# Side-chain changes in a minibinder against CheY

The target is the bacterial response receiver CheY associated with MCPs of classes 40H and 40+24H.

Target sequence: MNSKSLKKVLIVDDEQSILKSLSYVLKMDGVEVLACSEIEQAEEALESTRFDLVITDIRMSGVNGIEGLELLTYVRERYHSEVIIMTGYGTEEMEAEAYRRGALCYFRKPVDLGELVKKVAEIGIPVKSTFTC

Starting binder: EEKYYIALFPAKDKNGKSSYLIMIVKEDSDSDEPVQIYLPLNAFDKINKKGFTIYLKEVNGRPTVEAKKQ

Co-folded model of the target and the binder:
């Protein structure tokens, strides 16, 4: 029996190529995707609607370079969204910290699409069959 | 002037073979299907053997290939 419940994903990354490509990968019937390039935009989105999943980079054009870890904490303290970290410049220390803050998963860029989509499906979000094989 | 974004991902092709997927996505439309090109892993063999990650970016309206050490 197909459910009518809508799943929502928030992608936060300052690289437009990532925002556009992952929005396409994840968007389908029953799944809405919102893409933000800044933390403030992401926080505003989280306040206005619920999300089942937040995917965020650690570093975005900010001063301290850990804006995505701060967003992870913000989300886990206030909402029930799962959080995936996806970053090009992470360290083992940052990975450990992400898990301590409650990340579901941590990926280094470039992200294997099959692995990402598998994790998304594991938390009950419909995924396109093209990317599962 | 039309603008496109280019992303590259490790991925499996239609036969389940490990590959690189290049996605070329139009800037002003989320509704258009991106161009999807699967390349064999050995397409960047020299670079991958040296421990580099390949990035595509745009410089002055032209796609440019960048390699960064992992």
């Amino acid at each position: 029996m197909n459910s009518k419940s809508l799943k929502k994903v928030l992608i936060v990354d300052d690289e437009q190529s990532i925002l556009k490509s992952l929005s396409y990968v994840l968007k389908m019937d029953g799944v809405e995707v919102l893409a933000c390039s800044e933390i403030e935009q992401a926080e505003e989105a989280l306040e206005s609607t619920r999300f089942d999943l937040v995917i965020t980079d650690i570093r975005m054009s900010g001063v301290n370079g850990i804006e995505g870890l701060e967003l992870l904490t913000y989300v886990r303290e206030r909402y029930h969204s799962e959080v995936i970290i996806m970053t090009g410049y992470g360290t083992e220390e940052m990975e450990a910290e992400a898990y301590r803050r409650g990340a579901l998963c941590y990926f280094r860029k470039p992200v294997d699409l099959g692995e990402l989509v598998k994790k998304v499906a594991e938390i009950g979000i419909p995924v396109k069959s093209t990317f599962t094989c | 002037e039309e603008k496109y974004y280019i992303a590259l991902f490790p991925a499996k092709d239609k036969n389940g073979k490990s590959s690189y997927l290049i996605m070329i996505v139009k800037e002003d439309s989320d509704s258009d299907e991106p161009v999807q090109i699967y390349l064999p892993l050995n397409a960047f063999d020299k670079i991958n053997k040296k421990g580099f990650t390949i990035y595509l970016k745009e410089v002055n309206g032209r796609p440019t290939v960048e390699a960064k050490k992992q």

All structures and effects on binding described here are computational predictions, not measurements.

## The first two strands and the target's Ser21 helix

Trial 1 makes Y5I and A7I in the binder's first strand, and computed binding goes down sharply. In the starting design, Tyr5 lies against the target's Gln16, Ser17 and Lys20, while Ala7 touches Ser17. The variant has no reliable bound position. Losing the broad aromatic ring or crowding the helix with a branched side chain at position 7 could each be responsible.

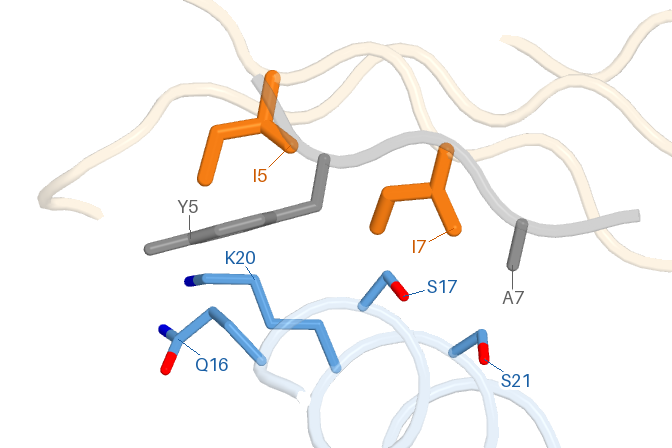
Y5I and A7I near target Gln16, Ser17 and Lys20, with old side chains in gray, new ones in orange and target residues in blue. Here and below, any dashes link polar atoms that lie close in one sampled model; some don't hold up in repeat predictions, and the text doesn't count them.

Trial 2, F9V on the same strand, is predicted to be strongly deleterious relative to the start. Phe9 reaches the target's Ser21, Leu22 and Leu113, bridging two helices. Valine is also hydrophobic but is probably too short to span that gap, and the binder can no longer be placed with confidence.

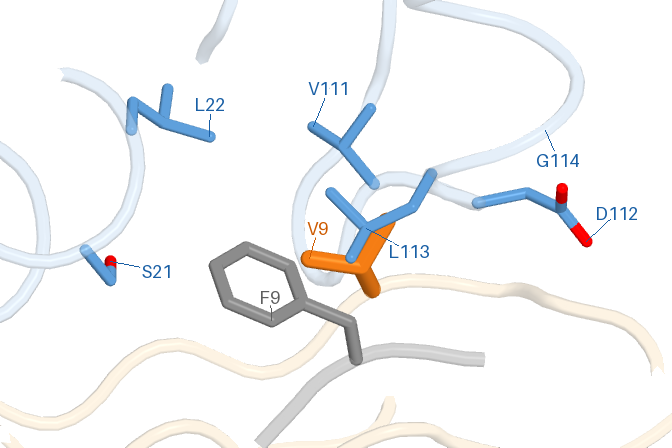
F9V laid onto the earlier design's pose, with target Ser21, Leu22 and Leu113.

Trial 3 puts V25H in the binder's second strand, and computed binding goes up. Histidine keeps valine's contacts with target Lys20 and Ser21 and adds hydrogen bonding to Ser21, including its backbone. A flat ring with polar nitrogens plausibly suits this partly polar helix face. The V25H variant becomes the running best.

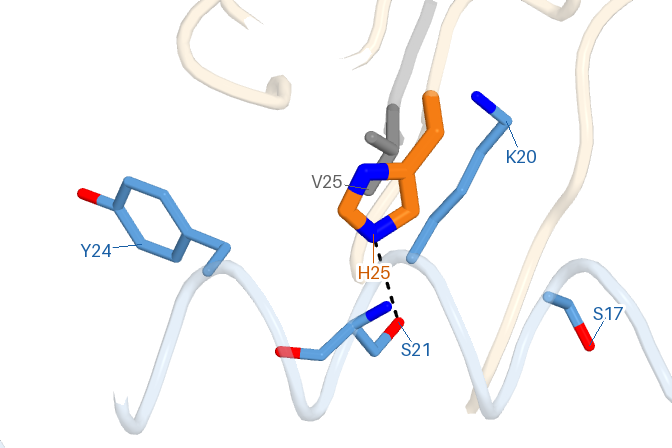
V25H beside target Lys20, Ser21 and Tyr24.

In trial 4, H25F is predicted to be neutral. Phenylalanine gives up the hydrogen bonds but still covers target Lys20 and Ser21 and also reaches Tyr24, while binder Met23 loses touch with target Val25. The extra ring contact may offset these losses, which suggests that hydrogen bonding is only one way to use this position. His25 stays.

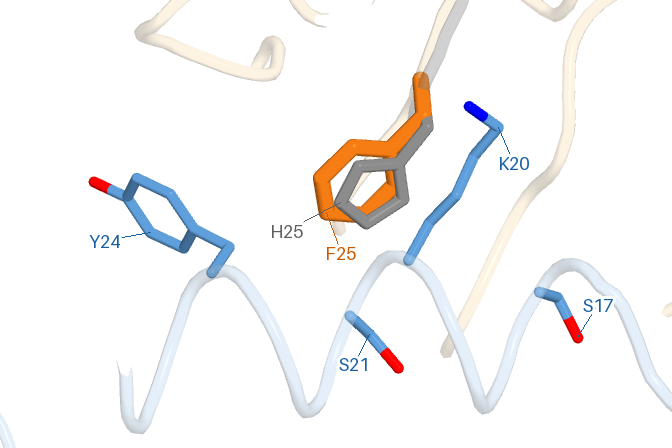
H25F with target Lys20, Ser21 and Tyr24.

With F9G in trial 5, computed binding falls far below the running best. In that design, Phe9 nestles among the target's Ile18, Ser21, Leu22 and Leu113. Glycine leaves nothing to fill this mostly hydrophobic pocket and may also loosen the strand. No dependable complex emerges.

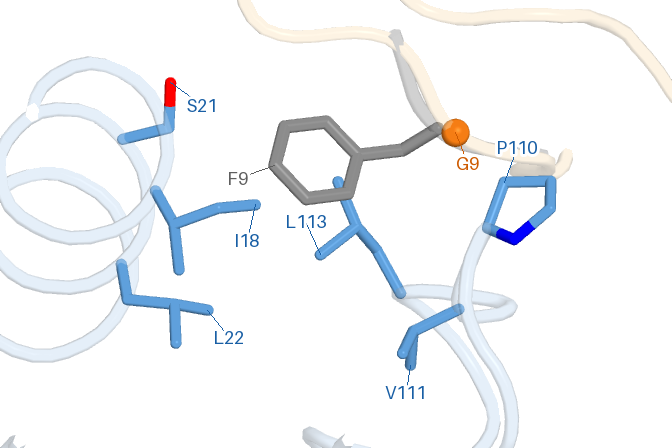
F9G amid target Ile18, Ser21, Leu22 and Leu113.

Trial 6 combines H25E with the loop change P34L, and the pair is predicted to be highly deleterious. It removes both the histidine bonded to target Ser21 and the proline resting on target Tyr24, leaving the binding mode uncertain. Glutamate might seem a natural partner for target Lys20, but any such attraction is not enough here. The effects of the two changes cannot be separated.

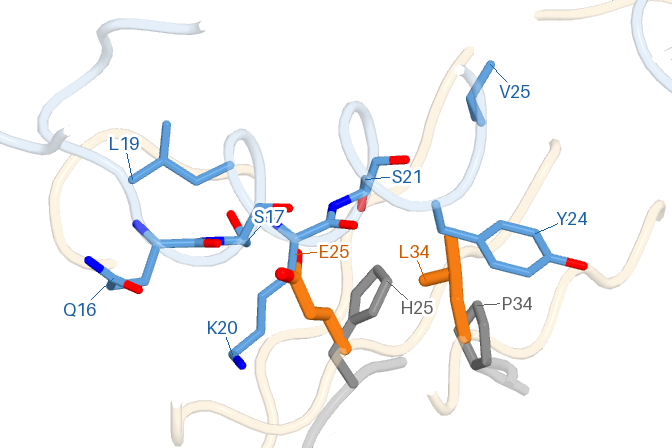
H25E and P34L laid onto the earlier design's pose, near target Lys20, Ser21 and Tyr24.

Trial 7 tries H25Y, which lowers computed binding. The defined fit of His25 against target Lys20 and Ser21 gives way to an uncertain placement of the binder. Since phenylalanine is tolerated, a six-membered ring is unlikely to be the problem. Tyrosine's hydroxyl may make the side chain too long, or may sit where it finds no partner.

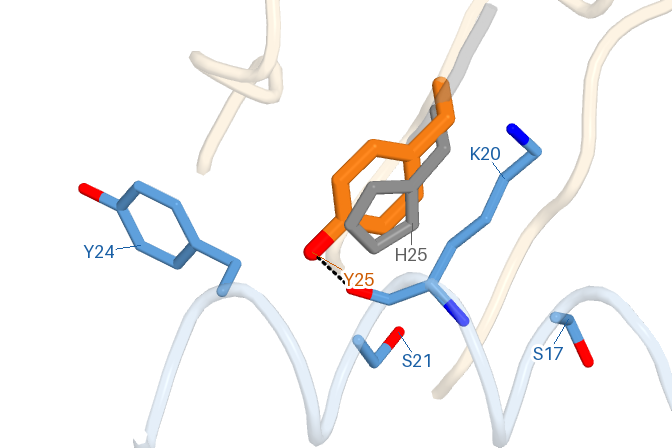
H25Y next to target Lys20, Ser21 and Tyr24.

## Around the target's Leu113 and Tyr24

F9L, in trial 8, is predicted to be deleterious. Leucine still touches target Leu113 but loses phenylalanine's contacts with Ile18, Ser21 and Leu22. The penalty is smaller than for valine or glycine, consistent with a medium-sized hydrophobic side chain filling part of the pocket without bridging it.

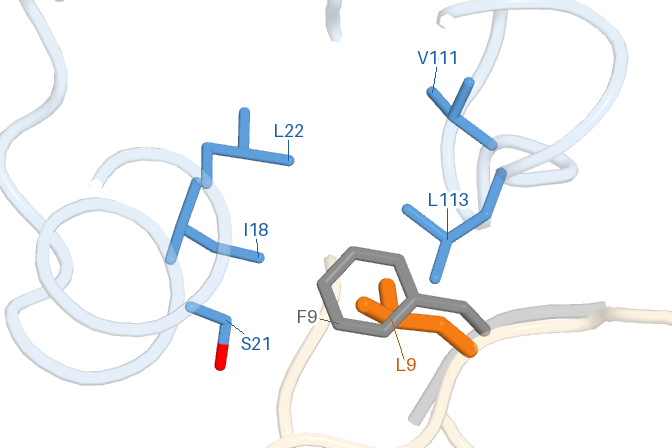
F9L among target Ile18, Ser21, Leu22 and Leu113.

Trial 9 makes P34V in the loop after the binder's second strand, and computed binding drops. Valine contacts target Tyr24 just as proline does, but the neighbouring binder residue Glu33 loses its hydrogen bond to that tyrosine. Proline restricts the backbone, so it may help by shaping the loop as well as by touching the target.

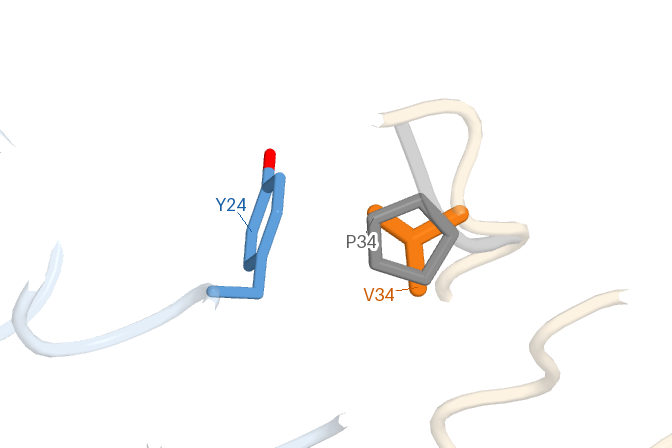
P34V beside target Tyr24.

Trial 10 pairs F9R with P63L in the sixth strand, and the predicted effect is severely deleterious. Beforehand, Phe9 occupies its pocket and Pro63 leans on target Pro110; afterwards, there is no trustworthy docked arrangement. Burying arginine's charge among leucines and an isoleucine is likely to be costly, although P63L may contribute too.

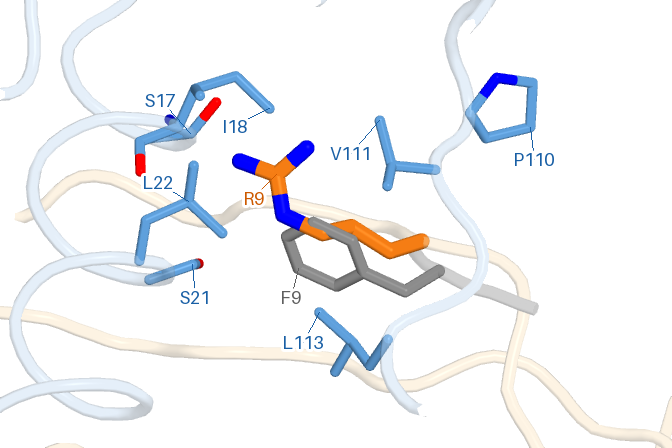
F9R laid onto the earlier design's pose, with target Ile18, Leu22, Pro110 and Leu113.

In trial 11, F9Y and P34K together bring computed binding down. They replace the residues facing the target's Leu113 pocket and Tyr24, and the resulting complex is too uncertain to read contacts from. Tyrosine would bring a hydroxyl into greasy surroundings, and lysine would remove proline's constraint on the loop. Either could account for the loss.

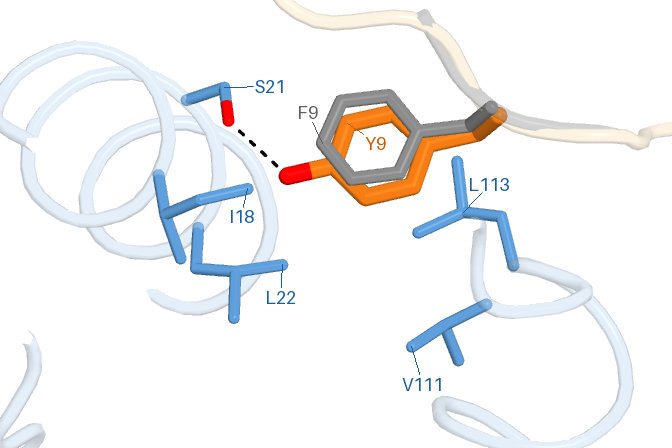
F9Y with target Ile18, Ser21, Leu22 and Leu113.

Trial 12 changes the second strand with L21I and M23E, and computed binding falls steeply. Binder Leu21 only grazes target Leu113 and Phe131, whereas Met23 lies across target Ser21, Tyr24 and Val25. The variant finds no convincing position. A carboxylate against that largely nonpolar patch is the likelier cause, but neither change is tested alone.

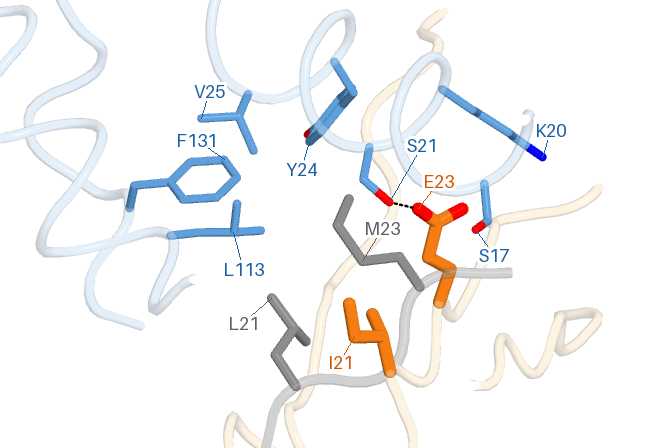
L21I and M23E near target Ser21, Tyr24, Val25, Leu113 and Phe131.

Trial 13, M23Q, is predicted to be deleterious. Glutamine exchanges methionine's packing against target Ser21, Tyr24 and Val25 for a hydrogen bond to Ser21. Its neighbours adjust: Phe9 gains target Val111 but loses Ile18, and His25 gains target Tyr24 but loses its bond to the Ser21 backbone. Glutamine and methionine are similar in length, so nonpolar character appears to matter more here than the new hydrogen bond.

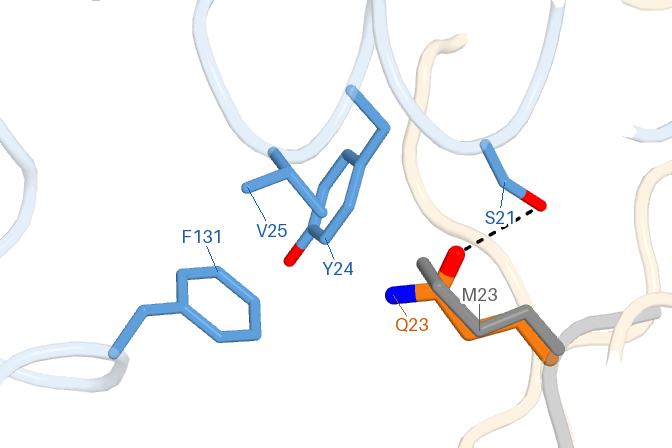
M23Q facing target Ser21, Tyr24 and Val25.

Y5F and F9V make up trial 14, and computed binding goes down by a large margin. Position 5 keeps a ring that could cover target Gln16, Ser17 and Lys20, but position 9 loses the one that fills the pocket, and the binder's placement becomes unreliable. F9V alone is very damaging in trial 2, so this says little about the Tyr5 hydroxyl.

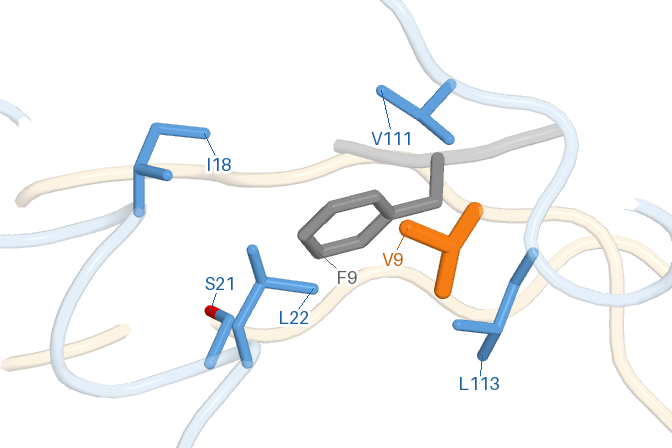
F9V among target Ile18, Ser21, Leu22 and Leu113.

## The binder's sheet, from target Ser17 to the Pro110 loop

Trial 15 makes Y38F in the third strand, a change predicted to be strongly beneficial. Neither tyrosine nor phenylalanine makes a lasting contact with the target, though binder Leu8 now touches target Pro110. The contacts do not readily explain so large an effect. Removing the hydroxyl may improve the binder's own packing and thereby the way its first strand is presented. The running best now carries V25H and Y38F.

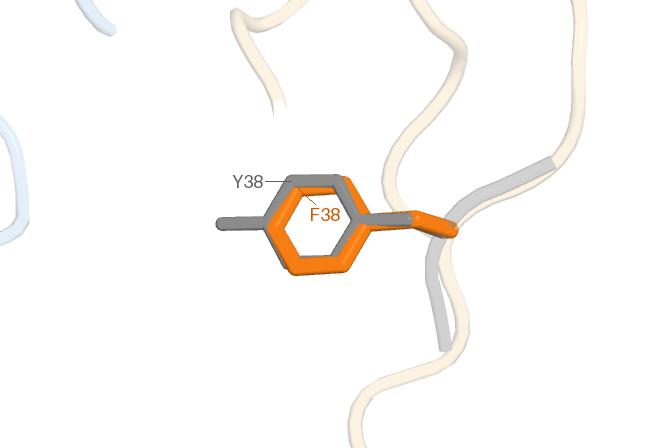
Y38F, with no target residue close enough to be drawn.

Trial 16 combines I6L with M23W, and computed binding drops heavily. Position 6 keeps its backbone hydrogen bond to target Ser17. Trp23 retains methionine's contacts and extends to target Leu113 and Phe131, but Phe9 loses target Ile18 and Leu22, and binder Pro10 loses its backbone bond to Leu113. The bulky indole may wedge the first strand away, so that its added contacts cost more valuable ones. A role for I6L cannot be excluded.

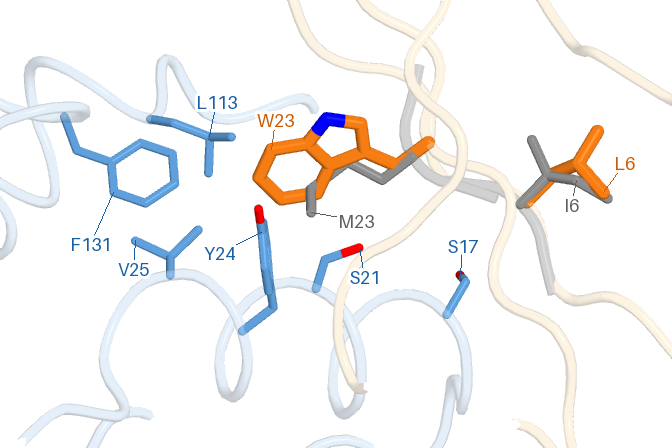
I6L and M23W with target Ser17, Tyr24, Leu113 and Phe131.

In trial 17, M23F with H25D is predicted to be deleterious. Like tryptophan, Phe23 adds contacts with target Leu113 and Phe131, and again Phe9 slips off target Ile18. Asp25 touches only target Lys20, giving up histidine's packing and hydrogen bonds at Ser21. Crowding at position 23 and poorer coverage at position 25 are both plausible causes.

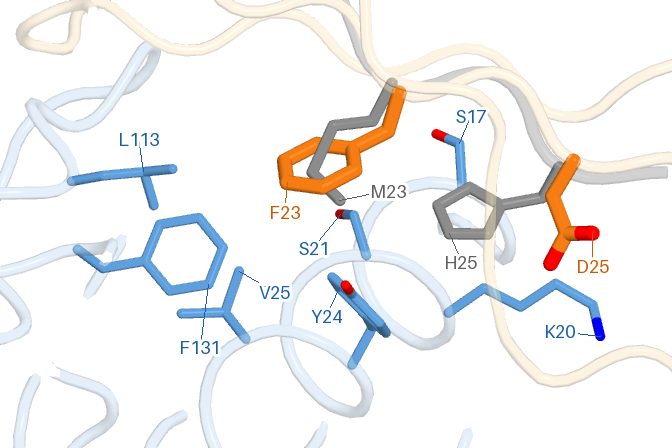
M23F and H25D near target Lys20, Ser21, Leu113 and Phe131.

Trial 18 introduces I6A and P10I in the first strand, and computed binding rises. Ala6 preserves the backbone bond to target Ser17. Ile10 still lies against target Pro110 and Asp112 and bonds to the Leu113 backbone, while proline's packing against Val111 is replaced by a backbone-to-backbone hydrogen bond. Binder Arg62 also gains contact with target Gly88.

Unlike proline, isoleucine has a backbone NH to donate, which may let the strand pair more fully with the target loop. That is an attractive explanation, but the gain belongs to the two changes together, and both join the running best.

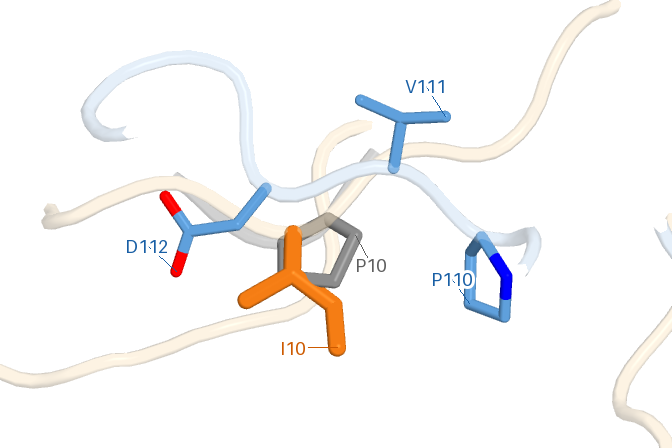
P10I alongside target Pro110, Val111 and Asp112.

A7G, in trial 19, leaves computed binding about the same. Alanine's methyl group rests on target Ser17, whereas glycine only brushes Ser17 and Ser21. That small contact seems to contribute little, and the running best keeps Ala7.

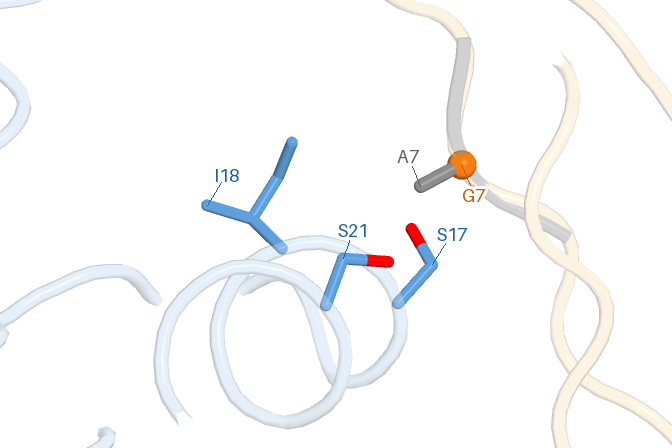
A7G opposite target Ser17, Ile18 and Ser21.

## The interface as a whole

The best design overall is that of trial 18, carrying I6A, P10I, V25H and Y38F. Its predicted binding is far better than that of the start.

Final binder: EEKYYAALFIAKDKNGKSSYLIMIHKEDSDSDEPVQIFLPLNAFDKINKKGFTIYLKEVNGRPTVEAKKQ

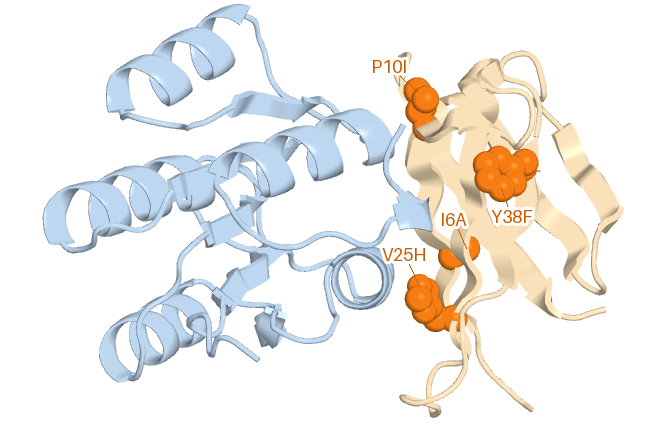
The final complex, with the target in pale blue, the binder in pale orange and side chains that differ from the start as orange spheres.

The predictions favor a binder whose strands cover the target helix from Gln16 to Val25 and pair with the backbone at Val111 and Leu113. The clearest side-chain preference is for phenylalanine at binder position 9, between target Ile18, Ser21, Leu22 and Leu113. Smaller residues there lower computed binding, as do the paired changes that include tyrosine or arginine.

On the binder's second strand, the favored residue at position 23 is the flexible, nonpolar methionine. Glutamine fares worse, and so do combinations containing glutamate or a large aromatic. Position 25 suits histidine or, about equally, phenylalanine against target Lys20 and Ser21. Valine and tyrosine do less well, and acidic residues appear there only in losing pairs.

At the edges, the best design keeps Tyr5 on the target helix, Asp30 in a salt bridge with target Lys20, and Pro63 against target Pro110, although no trial isolates their contributions. Alanine or glycine serves at position 7. Proline is favored over valine at position 34, beside target Tyr24, whereas position 10 does better with isoleucine and its free backbone NH, at least alongside Ala6. Away from direct contact, phenylalanine is strongly preferred to tyrosine at position 38. Above all, the predictions argue against gaining a local contact or hydrogen bond at the cost of Phe9's fit in its pocket.